Mutating a minibinder against a bacterial WYL domain-containing protein

The target is a bacterial WYL domain-containing protein, with this sequence: MINGQVEEIRLLTGSNESKDSAVRDAAVHAKKIEQRISEGESKEDYEVAIKEHVAEIIDESNIITICRYGAKVLNTTQYTILDLDDYPVSFFDWFKSLGKLTKKERIVYKFERNIKRYPMLGNDFRIYETTKGVRVIGKKYIQPSGKKYSSIMRKLNVDRIYIQLSKKQNCYRARITPKPYRMKINTIKVKSPLDCEREPYLSWAKDYDARAERFTVVKLLKSIGQDFSHEPVIKIHDQIANASKSGRLA

The starting minibinder has this sequence: MEEKKPLFEANMTFEEFLDLIEEFEETGSVSPAVEDVLYDFLNDIYDEFDVSDDDPVYLLIEESEDSVSVYLKFESDDGRIFELRIIIH

A model of the two together, with the target as the first chain:
Amino acid sequence: MINGQVEEIRLLTGSNESKDSAVRDAAVHAKKIEQRISEGESKEDYEVAIKEHVAEIIDESNIITICRYGAKVLNTTQYTILDLDDYPVSFFDWFKSLGKLTKKERIVYKFERNIKRYPMLGNDFRIYETTKGVRVIGKKYIQPSGKKYSSIMRKLNVDRIYIQLSKKQNCYRARITPKPYRMKINTIKVKSPLDCEREPYLSWAKDYDARAERFTVVKLLKSIGQDFSHEPVIKIHDQIANASKSGRLA
Amino acid sequence: MEEKKPLFEANMTFEEFLDLIEEFEETGSVSPAVEDVLYDFLNDIYDEFDVSDDDPVYLLIEESEDSVSVYLKFESDDGRIFELRIIIH
Repeated sequence: MINGQVEEIRLLTGSNESKDSAVRDAAVHAKKIEQRISEGESKEDYEVAIKEHVAEIIDESNIITICRYGAKVLNTTQYTILDLDDYPVSFFDWFKSLGKLTKKERIVYKFERNIKRYPMLGNDFRIYETTKGVRVIGKKYIQPSGKKYSSIMRKLNVDRIYIQLSKKQNCYRARITPKPYRMKINTIKVKSPLDCEREPYLSWAKDYDARAERFTVVKLLKSIGQDFSHEPVIKIHDQIANASKSGRLA
Repeated sequence: MEEKKPLFEANMTFEEFLDLIEEFEETGSVSPAVEDVLYDFLNDIYDEFDVSDDDPVYLLIEESEDSVSVYLKFESDDGRIFELRIIIH
């Protein structure tokens, strides 16, 4: 492999063409976010407003934070994110033919029927499997504070805690790294954003990150409508959550 | 000792706790600071636990001369217990 020697010389200059291209793309996105911070927005101002450490600012509508238990969370005002949960019992009785489907397959089936009833949701969705249910990302942002918001979300079987949190926080949130207890890691308590810059968090996070590589947070099940998988926030979400890997859900 | 007056105390299911938070928000019967504690508690539980509607929650809100104390306890069906105590001055 004569070209391999040339590529190794490029590695000596800090680049591996085949291995580093995805890493280079992630580094470029991170650098753009850092430029926006230095251009007029203080990281501390964001952290005080949201009470969580800001791990990454993607853009004005999208940030990644560290929750109080050390997981990374995407916060967005660009997309709608739905945490879909179980059917009502009477609905299962009505649709006996759905008994051949898994729980998660039935959730998807009902969601696909419901989007016809609620055209305000838009037409373009990505549907993911999670450990306990289904995550939907919709390209169209729905303000989580309108008069009909809670009513519509309850009819969609969105997790009730999620409905209340999205209203209070005035954004949608999606955990993108595993829950620590699902990896059998002791839970860390992050009481302030500064805790993420010091011990014991720093040592804990190294173990957490190493274990997280074997897990996925979501697995893509299907897409509806036009494909938007190449949009930067979706790429970041799917990359960090290991959406295309064959790991265990956590 | 402390001259505390209970403002609210209840054992409830998690579903009833969610109903209570909505009622507090609609009626304005607790301060915004207490609301924030309740929502911080919800966020922590959502982030860390697999919640069942029947999981027990205990809430105690007490008022003294210069502070309000909020104590919350959640018991997960996996055997873990989460407690939060906040004093608001």

Every structure and every effect on binding described here is a computed prediction, not a laboratory measurement.

Step 1. We begin with D47L, in the binder's second helix. D47 rests against the target's C67 and forms a salt bridge with its R173, but also sits near the like charge of its E52. For this binder, D47L is predicted to help binding, and the variant becomes the parent, the best design so far. The pose shifts, and the leucine lies against target C67 and V73. Nonpolar contact and relief from charge repulsion probably outweigh the lost salt bridge.

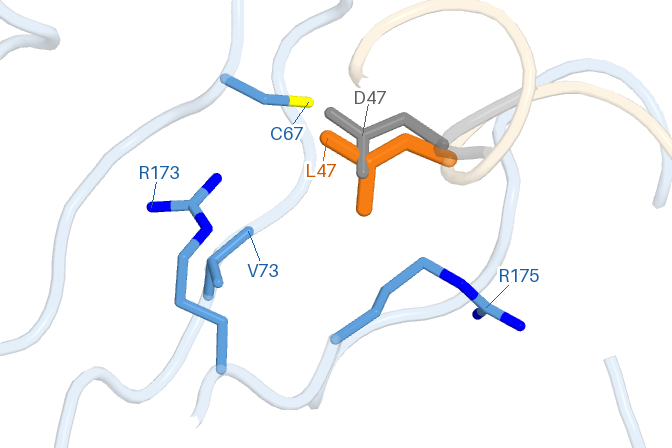
D47L, with the old binder overlaid on the new pose, showing the old side chain in gray, the new one in orange, and target C67, V73, R173 and R175 in blue. In every panel, a dashed line is a polar contact in that particular model; the text goes by what most predictions agree on, which may be fewer bonds.

Step 2. E15S is in the first helix, where E15 only grazes the target's R160. Relative to the parent, E15S seems to leave predicted complex formation unaffected, so we keep the glutamate. The pose moves, but serine grazes R160 too. Opposite charges can be neighbors without contributing much, and that appears to be the case here.

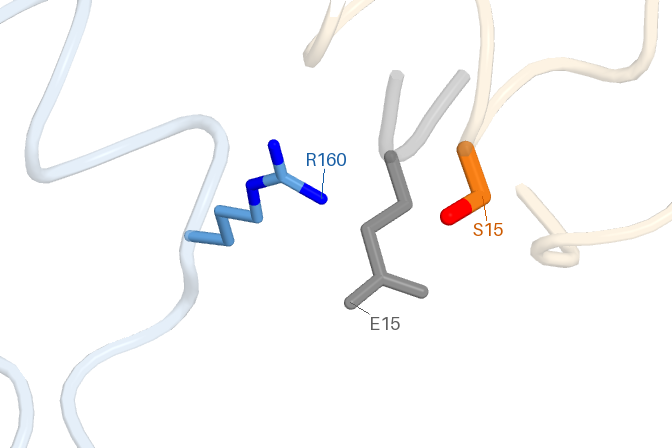
E15S, shown with target R160.

Step 3. E83A takes us to the binder's fourth strand, where E83 has no consistent contact with the target. The prediction is a binder likely on par with the parent, which stays as it is. In a shifted pose, the alanine brushes target E7, E8 and I9. Such glancing contacts presumably add too little to matter.

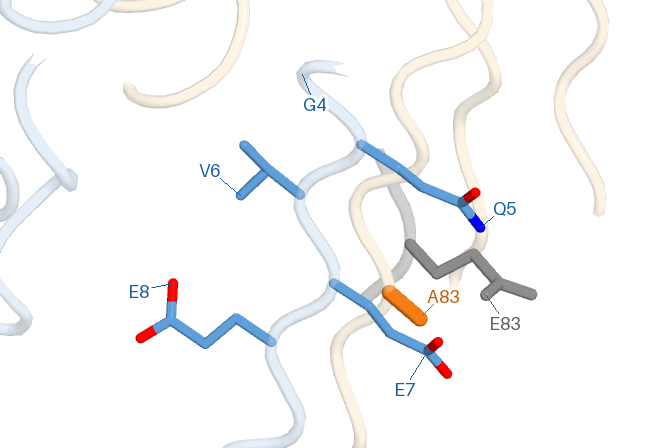
E83A, shown with target G4, Q5, V6, E7 and E8.

Step 4. Back in the first helix, we try L18E. L18 nestles against the target's R160, I161 and Q164. The mutation yields a binder that is predicted to grip the target far less firmly than the parent, and we set it aside. The variant has no reliable pose, so we cannot describe new contacts. A glutamate might look like a partner for R160, but the leucine probably matters as a nonpolar surface against I161 and the carbon chains of its neighbors.

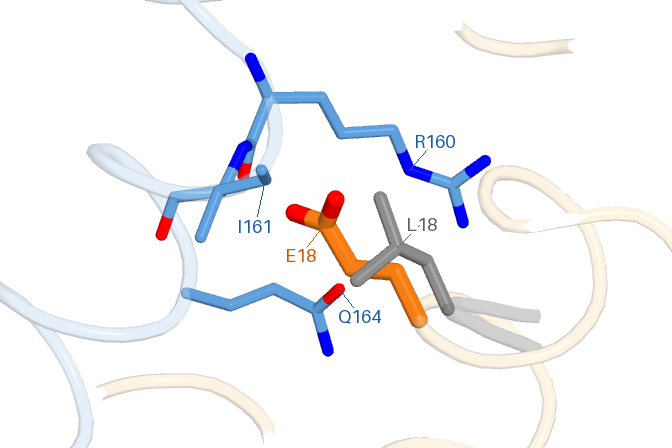
L18E, with the variant overlaid on the parent's pose, beside target R160, I161 and Q164.

Step 5. F14Y adds a hydroxyl to a ring in the same helix, a ring that leans on the target's I161. The F14Y variant is one to drop, with much weaker predicted binding. The complex can no longer be modelled with confidence. One possible reason is that the ring sits in a snug nonpolar space, where a hydroxyl finds neither room nor a hydrogen-bonding partner.

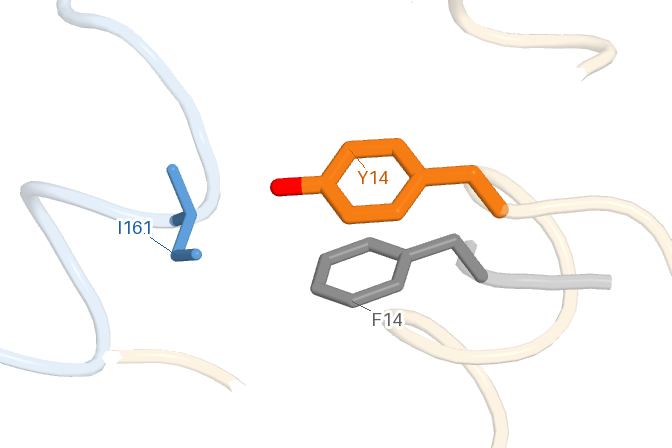
F14Y, shown with target I161.

Step 6. Next is R85Y in the fourth strand, where the arginine lies against the target's V23. The predicted outcome is essentially no change in affinity, and the parent stands. The pose shifts, and tyrosine touches target V23 and A26. Elsewhere, binder D40 gains a salt bridge with target R10, while binder Y71 and F82 meet target K19 and Y69, respectively. These added contacts bring no advantage, and the contacts alone do not tell us why.

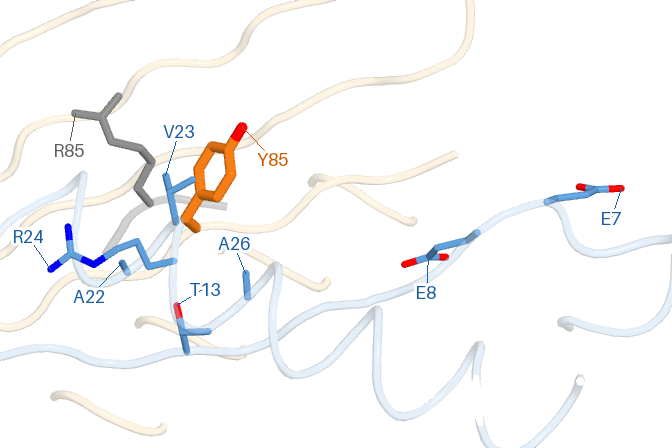
R85Y, shown with target E7, E8, T13, A22, V23, R24 and A26.

Step 7. N43L changes a second-helix asparagine that hydrogen-bonds to the target's Q169. For this binder, N43L is predicted to hinder binding, so N43 stays. The leucine settles against target L165 as the pose shifts. Binder E25 gains a salt bridge with target K167, and binder Y46 a backbone hydrogen bond with target K179, while binder E22 loses touch with target Q164. The likely lesson is that the bond to Q169 is worth more than the nonpolar contact replacing it, although the rearrangement may also play a part.

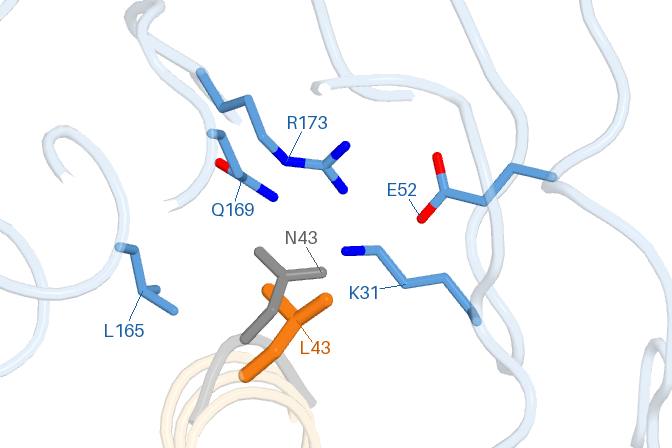
N43L, shown with target K31, E52, L165, Q169 and R173.

Step 8. L47F revisits the leucine that lies against target C67 and V73. Relative to the parent, L47F seems to leave predicted complex formation about the same, and we retain leucine. In a shifted pose, the ring keeps target V73 and trades C67 for R173 and R175, while binder F82 reaches target Y69. This site apparently accepts either nonpolar shape, with no reward for extra size.

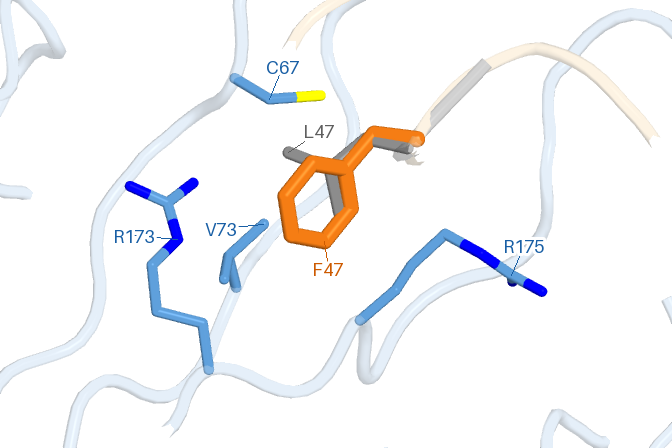
L47F, shown with target C67, V73, R173 and R175.

Step 9. Now consider Y46V, next door in the second helix. Y46 hydrogen-bonds to the target's D83 and fits against its I161, Y162 and L165. The prediction is a binder likely far looser than the parent, so we discard it. The pose shifts, and valine keeps only I161 among those partners, adding a backbone hydrogen bond with target K179. It is probably too short to fill the tyrosine's space, and it has no hydroxyl to offer D83.

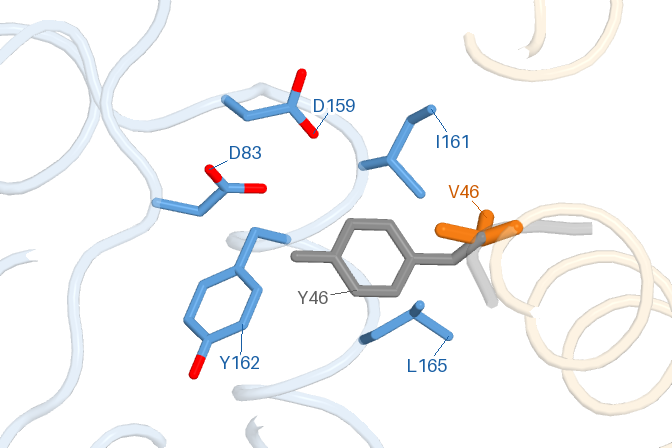
Y46V, shown with target D83, D159, I161, Y162 and L165.

Step 10. I86F is in the fourth strand, where I86 touches the target's I9. It yields a binder predicted to grip the target about as firmly as the parent, and we do not carry it forward. The pose moves, and the phenylalanine merely skims target R10. Since losing I9 costs nothing evident, that contact is probably incidental.

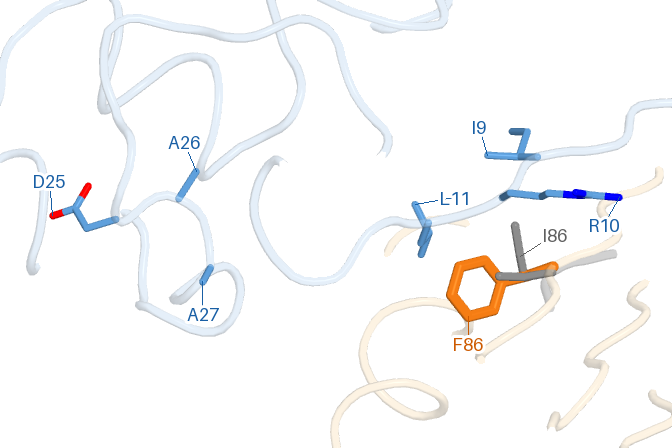
I86F, shown with target I9, R10, L11, D25, A26 and A27.

Step 11. Y46R puts a long, positive side chain in place of the tyrosine that bonds to target D83 and lies against target I161, Y162 and L165. This variant is one to drop, as its predicted binding is much worse. No dependable pose emerges. Arginine could in principle pair with D83, but its charge probably suits the nonpolar surroundings poorly. Together with valine, it suggests that the site wants the tyrosine's combination of a broad ring and a polar tip.

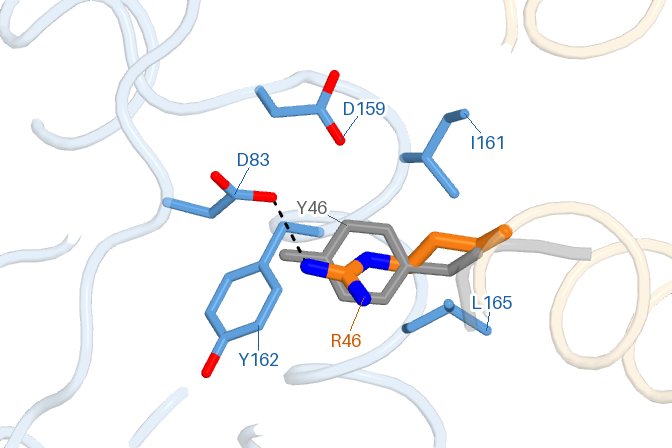
Y46R, shown with target D83, D159, I161, Y162 and L165.

Step 12. L84S swaps a fourth-strand leucine, which rests on the target's D25 and A26, for a small polar residue. The predicted outcome is a large gain of affinity, and this variant, carrying D47L and L84S, becomes the parent. The pose shifts, and serine makes no lasting contact with the target, so its own contacts cannot explain the gain. Perhaps the leucine encouraged a competing arrangement, or perhaps serine changes how the strand sits within the binder.

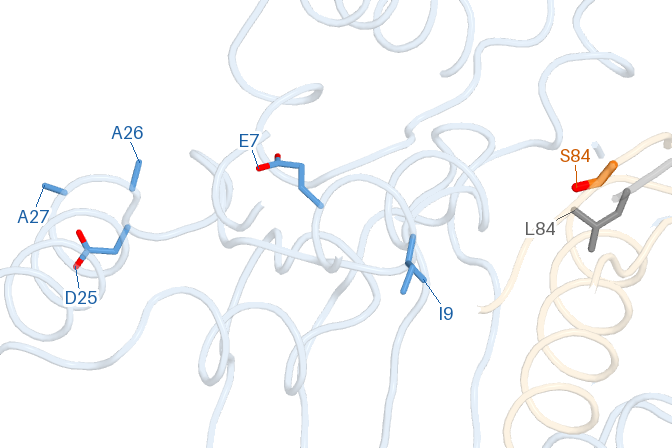
L84S, shown with target E7, I9, D25, A26 and A27.

Step 13. I86V shortens an isoleucine that, in the new parent, has no consistent contact with the target. For this binder, I86V is predicted to be neutral for binding, and we keep isoleucine. The pose shifts, but valine finds no regular partner either. As with phenylalanine, the result suggests that this position has little say in recognition.

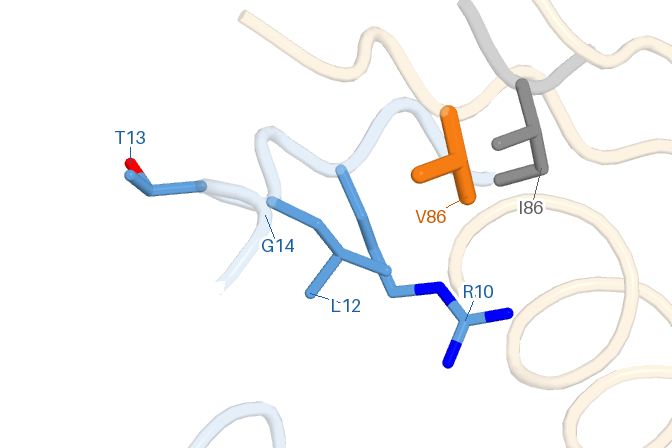
I86V, shown with target R10, L12, T13 and G14.

Step 14. L47D restores the original aspartate, now with S84 present, in place of the leucine that touches target C67 and V73. Relative to the parent, L47D seems to strongly disfavor predicted complex formation, so leucine stays. The binder adopts a different pose, with the aspartate hydrogen-bonded to target N186. Nonpolar contact at position 47 probably helps hold the binder in place, and S84 does not make up for its loss.

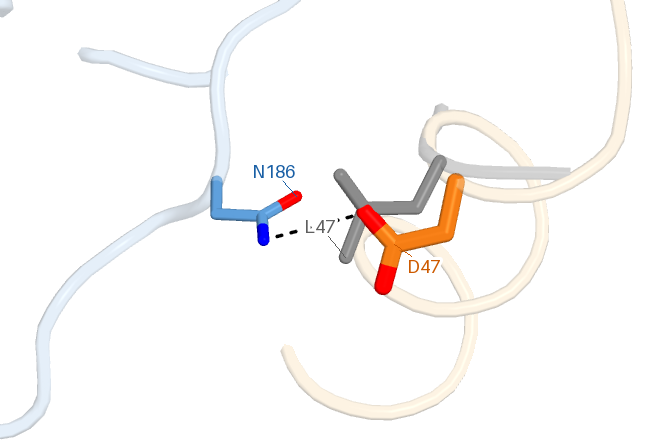
L47D, with the old binder overlaid on the new pose, beside target N186.

Step 15. L18S places a small, uncharged side chain in the first helix, where leucine meets target R160, I161 and Q164. The prediction is a binder likely much looser than the parent, and we leave it behind. The variant has no trustworthy pose. Since serine and glutamate both fare badly here, the common cause is probably the loss of leucine's nonpolar bulk, rather than charge alone.

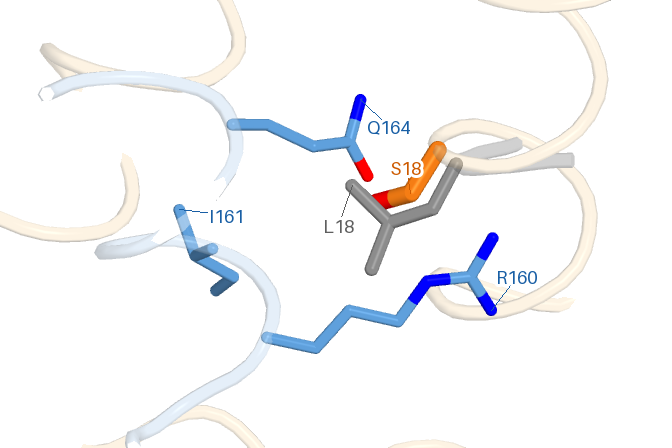
L18S, with the variant overlaid on the parent's pose, beside target R160, I161 and Q164.

The best design overall is the one from step 12, with D47L and L84S. It is predicted to bind far better than the starting design, and its interface is modelled with confidence.

Its sequence is: MEEKKPLFEANMTFEEFLDLIEEFEETGSVSPAVEDVLYDFLNDIYLEFDVSDDDPVYLLIEESEDSVSVYLKFESDDGRIFESRIIIH

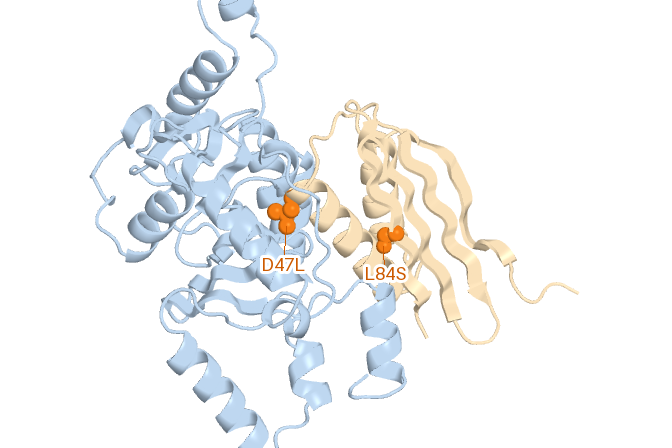
The whole final complex, with the target in pale blue, the binder in pale orange, and the side chains that differ from the start as orange spheres.

So what does this target want? The predictions favor a nonpolar core around the target helix bearing I161 and L165. Binder F14, L18, L42, Y46 and V51 all meet I161, and those we mutate are demanding: phenylalanine is favored at 14, leucine at 18, and tyrosine at 46, where it also bonds to target D83. Beside this core, position 47 is best nonpolar, with leucine and phenylalanine doing about equally well near target V73. At 43, the predictions prefer asparagine, which bonds to target Q169.

Around these, the modelled interface sets acidic binder residues against basic target residues: D19 with R160, E22 with R154 and R160, D36 with K168, D44 with R68, and D50 with K179 and R182. None of these positions is mutated here, so their individual worth is unknown.

The predictions argue against polar or charged replacements at 18, an added hydroxyl at 14, valine or arginine at 46, leucine at 43, and aspartate at 47. The mutations tried at 15, 83, 85 and 86 make little difference, even when they add contacts. At 84, the predictions strongly favor serine over leucine, even though it has no stable contact with the target in the final complex.